# Editing a nanobody against a UPF0236 family protein

The target is a UPF0236 family protein from Acetivibrio, possibly a single domain of it.

Target sequence: MYNSIQHFIEFGTKKIEKRIREFIQEKKDLADLVLGLQEELNALGRDITAEILEDMDDYLRNSTSRKTHWEIVRKDRTEILTSFGPVSFERTYFI

Starting nanobody, numbered sequentially along the chain: DVQLVESGGGLVQPGGSLRLSCAASESIFRRDIMAWYRQGPGEQRELVAVIKHSGNTDYADSVKGRFTISRDNAKNMVYLLMSNLRPEDTAVYYCNRLKDSPWGQGTQVTVSS

In silico complex, binder last:
């Protein structure tokens, strides 16, 4: 189970419903609805991407730490550009 | 190892305030999303608030406007400032990341009229 998906289920869906209500009930234009939907979907994409990259880093760190004399040398917060926008995650480096 | 220590709970009157603290190990805190949960008597643990590494936040409707989550990335600390407390906020409060990991002992908050 992915935390990014749990976060979207709990909060993202409510933000989408609010955008729909604003469009229908407050007569906001279609552009506001579409941009708002895109914003929420891009946020989900960024969260999923960050979580998967962090999971891969954890897997590598855990499997490497079972070898003798491996140590964590450095940890950096890394940013990559995606079609969802910038994605930030921590990456571990080893000796 | 992975450890979380919650503190700052206590007994408070309705309308009062408390600030909860969570000290997390670096391995937990390096994740993007951190959260506070709570579990009332006989209830399932429910999500209260989340905060991303960027500082972006989301809140459950029941606490929105009354609770504030914050984080100090340099100290691996997460906080929950609770204001205008109500009897229904009585619960054990837990800090964690959203993904499955060991839970701490939690910190009891009791709001008694």
């Amino acid at each position: 189970m992915y935390n990014s998906i749990q976060h979207f289920i709990e909060f993202g869906t409510k933000k989408i419903e609010k955008r729909i209500r604003e469009f229908i009930q407050e007569k906001k234009d279609l552009a506001d609805l579409v941009l708002g939907l895109q914003e929420e979907l891009n946020a989900l994409g960024r969260d999923i991407t960050a979580e998967i990259l962090e999971d891969m880093d954890d897997y590598l760190r855990n499997s490497t730490s079972r070898k003798t004399h491996w140590e964590i040398v450095r940890k950096d917060r890394t940013e990559i550009l995606t079609s969802f926008g910038p994605v930030s995650f921590e990456r571990t480096y080893f000796i | 190892d992975v450890q979380l220590v919650e503190s700052g709970g206590g007994l408070v009157q309705p309308g009062g305030s408390l600030r909860l603290s969570c000290a997390a190990s670096e391995s937990i805190f390096r994740r993007d999303i951190m959260a506070w949960y709570r579990q009332g008597p006989g209830e399932q643990r429910e999500l209260v608030a989340v905060i991303k590494h960027s500082g972006n936040t989301d809140y459950a409707d029941s606490v929105k406007g009354r609770f504030t989550i914050s984080r100090d990335n340099a100290k691996n600390m997460v906080y929950l400032l609770m204001s205008n407390l109500r009897p229904e906020d009585t619960a054990v409060y837990y800090c964690n990341r959203l993904k499955d990991s060991p839970w701490g002992q939690g910190t009891q908050v009791t709001v008694s009229s």

All structures and binding effects described here are computed, not measured.

## R30D + H53Q

The R30D + H53Q variant, modelled with the target, is seemingly a far weaker binder. In the binder's CDR1, R30 forms salt bridges with target D57, D58 and E90, while H53 in CDR2 packs on target R77. Aspartate would bring a negative charge to an acidic cluster, a likely source of repulsion. No reliable pose emerges, and the starting sequence remains the working design.

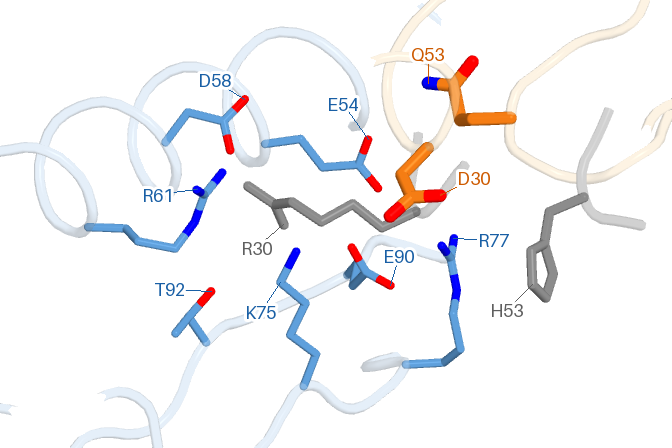
R30D + H53Q near target D58, R77 and E90, with old side chains gray, new ones orange and target residues blue. Each close-up shows one of several predicted models, with close polar atoms joined by dashes; the description keeps to bonds found in a majority of the models.

## R97Q + L98R

Predicted binding after R97Q + L98R, both in CDR3, is about the same. Binder R97 only grazes the target, whereas Q97 makes a backbone hydrogen bond to target N3. L98 packs on target N3 and H7; R98 instead lies against Y2 and N3 and forms salt bridges with E51 and D55. The new bonds may merely offset lost packing on H7 and between binder K99 and target N3. Neither edit is kept.

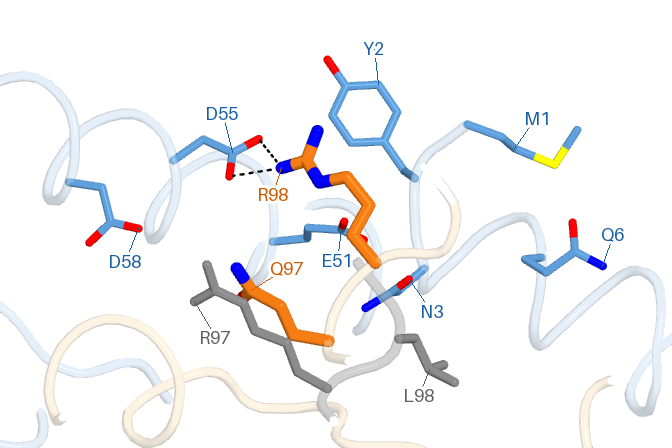
R97Q + L98R with target Y2, N3, E51 and D55.

## D32K + K52H

Introduced into this binder, D32K + K52H is a predicted setback and is dropped. Binder D32 (CDR1) makes a backbone hydrogen bond to target E54 and sits near the like-charged D47, which forms a salt bridge with binder K52 (CDR2). Mostly neutral histidine would weaken that bridge, and lysine at 32 may not replace it, though the candidate's pose is too uncertain to tell.

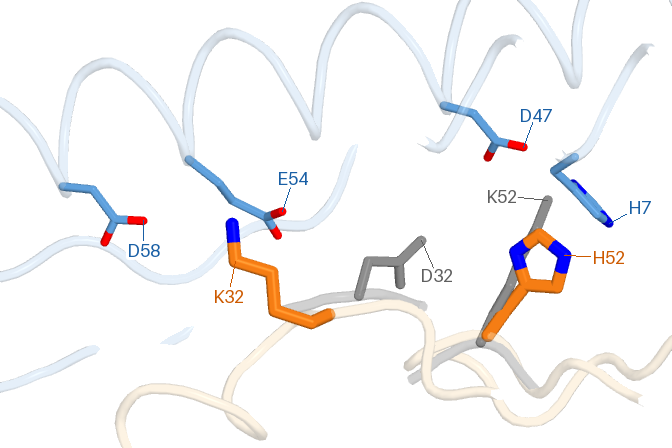
D32K + K52H, laid onto the working design's pose, near target D47 and E54.

## S27F + D58S

The S27F + D58S mutant looks, in prediction, like a large step backward and is discarded. Binder S27 (CDR1) merely brushes target R61. Binder D58 (CDR2) does much more, hydrogen bonding to target H7, packing on F11 and forming a salt bridge with K15. Serine cannot supply the charge, which plausibly contributes to the loss of a well-defined pose.

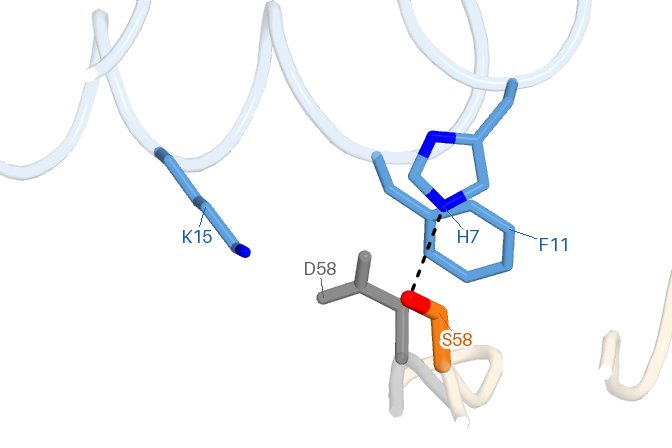
D58S beside target H7, F11 and K15.

## I33T + D58F

With I33T + D58F, computed affinity worsens sharply. Binder I33 (CDR1) lightly touches target H7 and D47, and threonine is smaller and more polar. Phenylalanine at binder 58 could in principle stack on target F11, but gives up the polar bonds to H7 and K15. The model cannot place this candidate with confidence, and the working design stands.

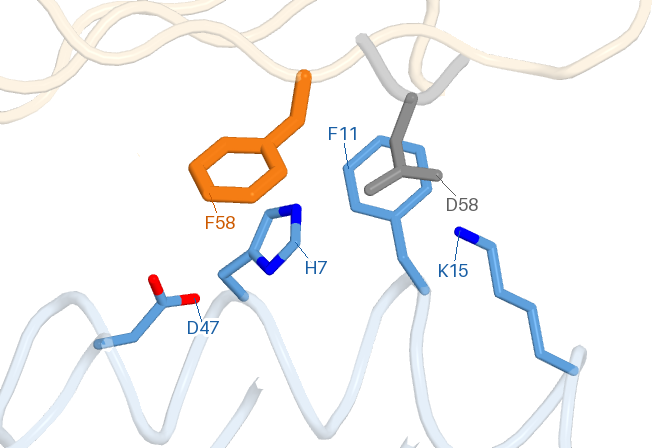
D58F among target H7, F11, K15 and D47.

## L98V + D100E

Should L98V + D100E be made, recognition of the target is expected to deteriorate. Valine shortens the CDR3 side chain that rests on target N3 and H7, while binder D100 hardly reaches target M1 and N3. Reduced packing is a reasonable guess, although no dependable pose supports it. The pair is set aside.

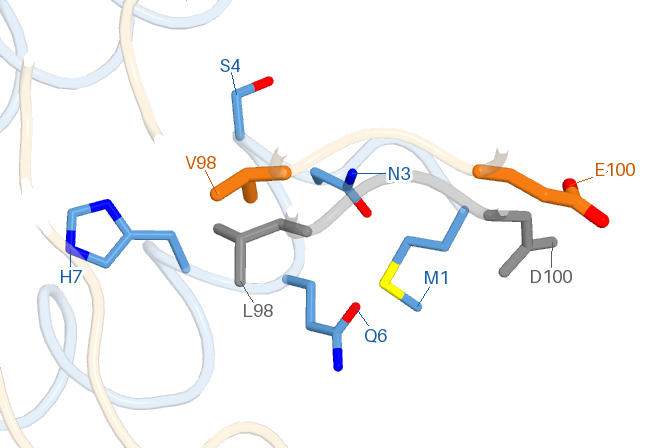
L98V + D100E near target M1, N3 and H7.

## S27T + R30Q

Modelled in complex, S27T + R30Q appears to bind more weakly and is not retained. Threonine is a modest change at a peripheral position. Glutamine, however, removes the charge that binder R30 offers target D57, D58 and E90. Placement is uncertain, but this result and the one with R30D together suggest that the cluster needs a positive partner.

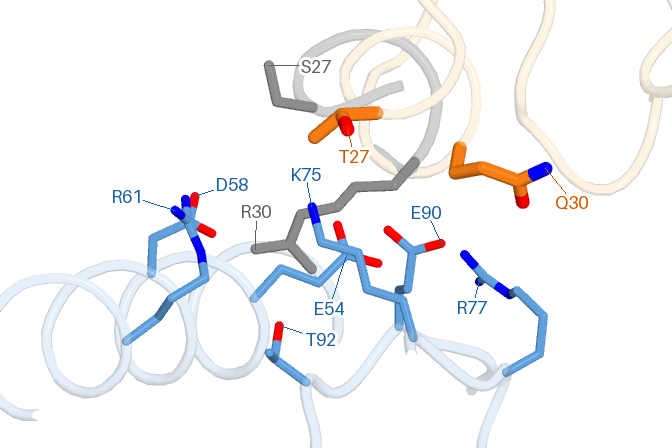
S27T + R30Q near target D58, R61 and E90.

## D58L + Y59F

Binding after D58L + Y59F is predicted to be far weaker. Leucine resembles aspartate in shape but cannot make its bonds to target H7 and K15. Neighbouring binder Y59, which loses its hydroxyl, has only marginal contact with target F11. Position 58 is thus the likelier cause, with no trustworthy pose to confirm it. The working design is unchanged.

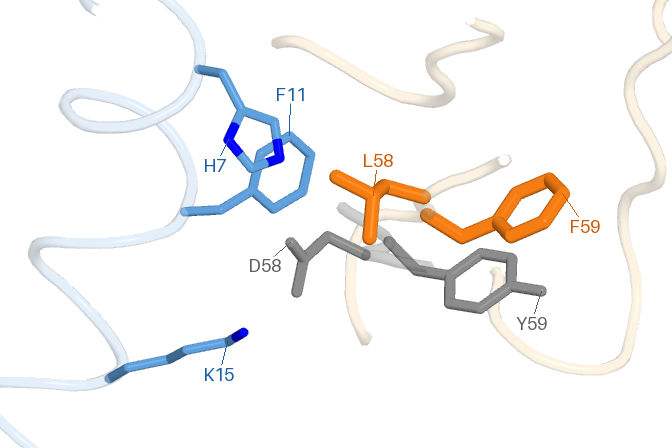
D58L + Y59F beside target H7, F11 and K15.

## R31K + D58E

In this binder, R31K + D58E is a computed setback and is rejected. Binder R31 (CDR1) packs on target E54 and forms salt bridges with target E54, D55 and D58. Both edits preserve charge, yet the pose becomes uncertain. Lysine may span several carboxylates less well than arginine, and glutamate may be too long to fit between target H7 and K15.

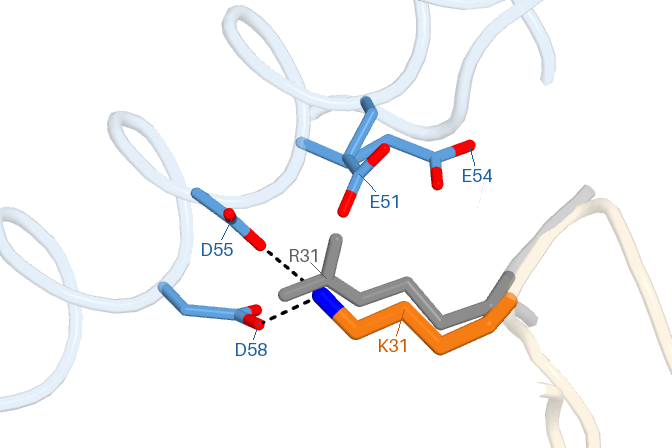
R31K facing target E54, D55 and D58.

## H53L + D58G

The H53L + D58G mutant looks like a large step backward in the model and goes no further. Leucine replaces the binder ring lying on target R77, and glycine removes the side chain that engages target H7, F11 and K15. Without a credible pose, the loss cannot be divided between these CDR2 edits.

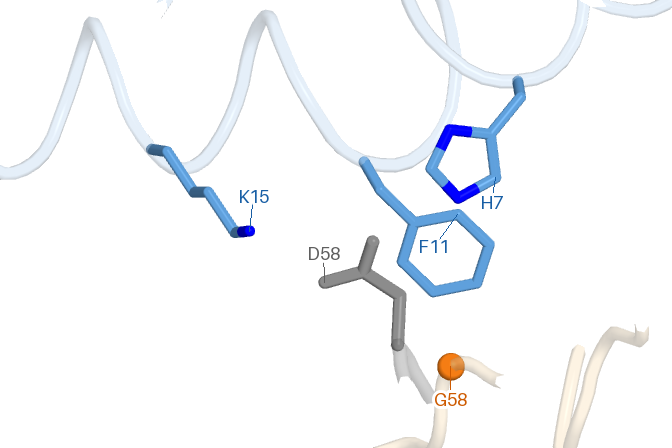
D58G beside target H7, F11 and K15.

## H53Y + D100Y

For H53Y + D100Y, predicted affinity falls. Tyrosine keeps a ring at binder 53, where histidine packs on target R77, and adds bulk at 100, at the fringe near target M1 and N3. The old contacts offer no clear explanation, and the new ones cannot be established. Neither tyrosine is adopted.

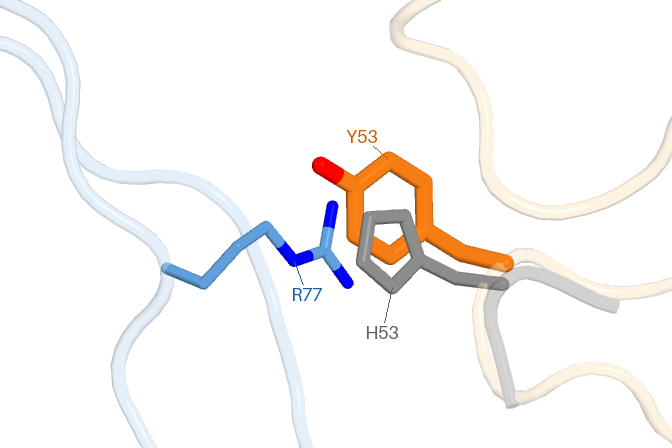
H53Y next to target R77.

## H53S + D58E

Should H53S + D58E be made, recognition is expected to deteriorate greatly. Serine leaves little to pack on target R77, and glutamate again lengthens the acid facing target K15. The drop exceeds that of R31K + D58E, hinting that the binder's histidine matters, though neither candidate docks convincingly. These edits are also dropped.

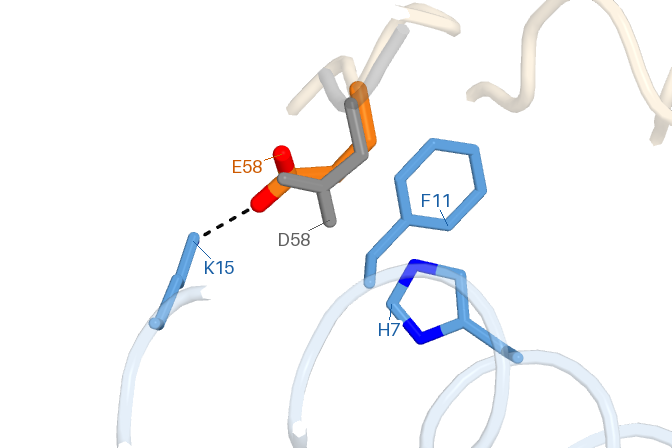
D58E near target H7, F11 and K15.

## D58R + K99G

The modelled D58R + K99G variant is seemingly a much weaker binder and is abandoned. Arginine would confront target K15 with a like charge. Glycine strips binder K99 (CDR3) of its packing on target N3 and its salt bridge with D55. Two charge pairs are therefore forfeited, which may explain why no firm pose results.

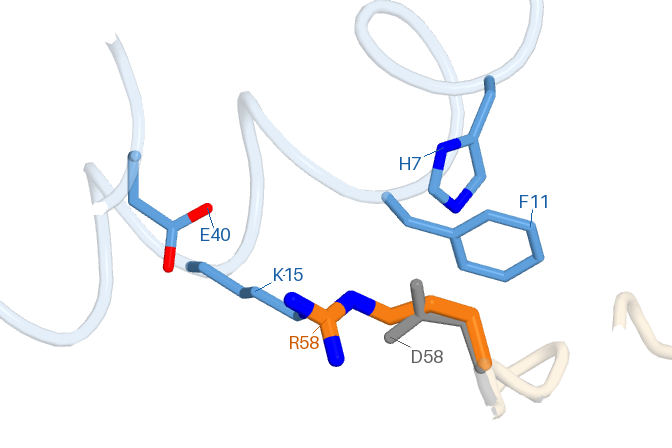
D58R, laid onto the working design's pose, near target H7, F11 and K15.

## D58E + R97Y

Computed binding after D58E + R97Y is weaker, so the starting sequence remains the working design. Binder R97 scarcely meets target N3 and D58, leaving tyrosine little contact to disturb. The pose is again unresolved, but every candidate carrying D58E has declined, suggesting that aspartate's length matters for bonding to target H7 and K15.

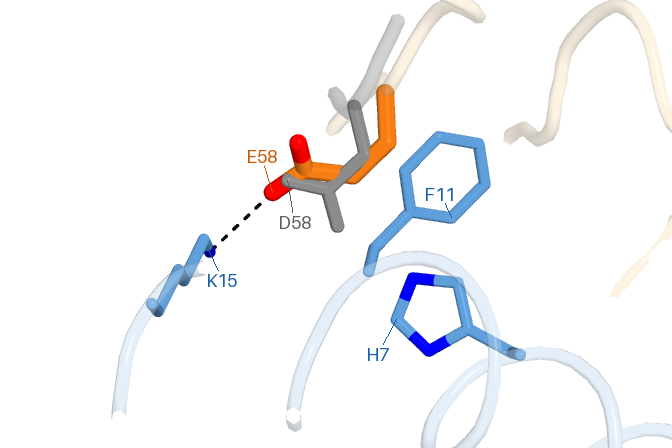
D58E with target H7, F11 and K15.

## I33M + L98Y

Introduced together, I33M + L98Y are a predicted improvement for binding. Flexible M33 packs on target H7 and D47, which isoleucine only skims. Y98 retains leucine's packing on target N3 and H7, extends it to Q6, and adds hydrogen bonds involving N3, the backbone of H7, and E10. Binder K99 gains packing on Q6 but loses its backbone bond to N3, and framework L47 loses its packing on E10. Fuller coverage of this helix probably underlies the gain, though neither edit is isolated. This candidate becomes the working design.

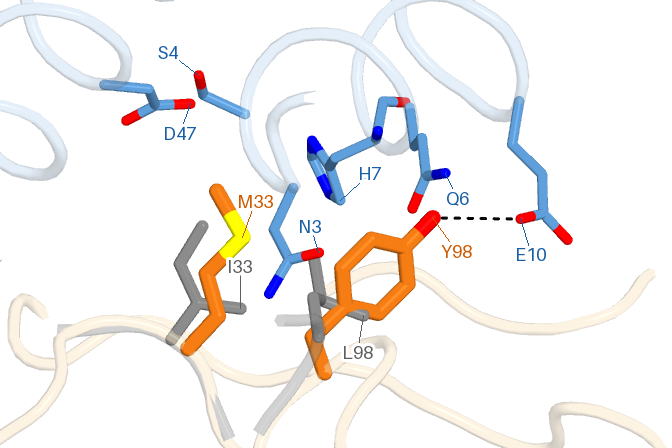
I33M + L98Y against target N3, Q6, H7, E10 and D47.

## D32N + K99Q

The D32N + K99Q mutant looks, by computation, like an improvement on that design. Binder N32 keeps the backbone hydrogen bond to target E54 while shedding the negative charge near D47. Q99 packs on target Q6 alone, whereas K99 also touches N3. Since no contact is gained at either position, relief of repulsion is a plausible but unisolated cause. Both edits join the working design.

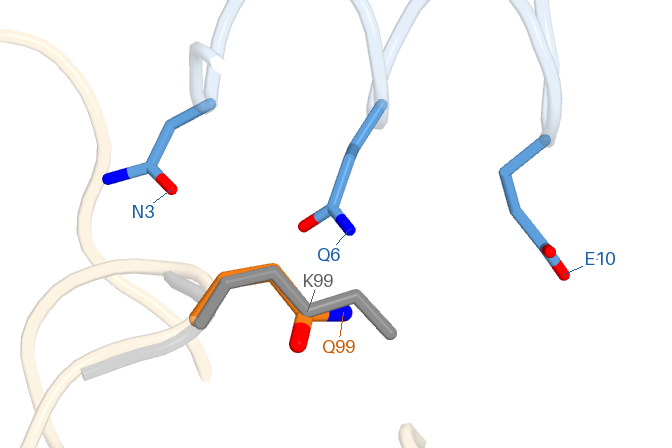
K99Q near target N3, Q6 and E10.

## R31Y + K52T

With R31Y + K52T, predicted affinity worsens greatly. Binder Y31 still packs on target E54 but loses arginine's salt bridges to target E54, D55 and D58. T52 packs on target H7 and D47 without lysine's bridge to D47. Elsewhere, binder M33 gains packing on target N3, while binder E26 and R30 lose contacts with R61, and R30 its backbone bond to R77. Packing apparently cannot replace charge pairing on this acidic surface, and the pair is rejected.

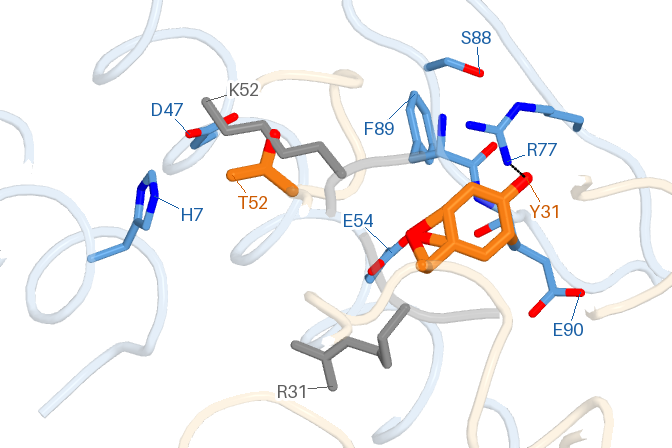
R31Y + K52T with target H7, D47 and E54.

## The final design and the target's preferences

The best design carries D32N + I33M + L98Y + K99Q. It is predicted to bind far better than the start, with moderate confidence in the modelled interface.

Final sequence: DVQLVESGGGLVQPGGSLRLSCAASESIFRRNMMAWYRQGPGEQRELVAVIKHSGNTDYADSVKGRFTISRDNAKNMVYLLMSNLRPEDTAVYYCNRYQDSPWGQGTQVTVSS

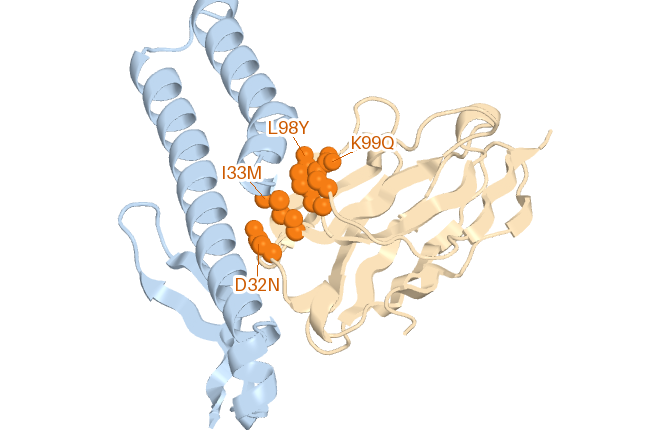
The final complex, with the target pale blue, the binder pale orange and side chains that differ from the start as orange spheres.

Because the edits come in pairs, preferences at single positions remain inferences. The predictions favor positive side chains against the target's acidic surface: binder R30 for D57, D58 and E90, R31 for E54, D55 and D58, and K52 for D47. They also favor a short acid at binder 58, meeting target H7, F11 and K15, and histidine at 53 against R77. Binder E26, never edited, pairs with target R61 and K75, while L47 and V50 pack on F11.

The predicted gains come from methionine at binder 33 with tyrosine at 98, covering the helix around target H7, and from neutral amides at 32 and 99. The models argue against removing or reversing the charges at binder 30, 31, 52 and 58, and suggest caution even with charge-preserving edits such as R31K and D58E.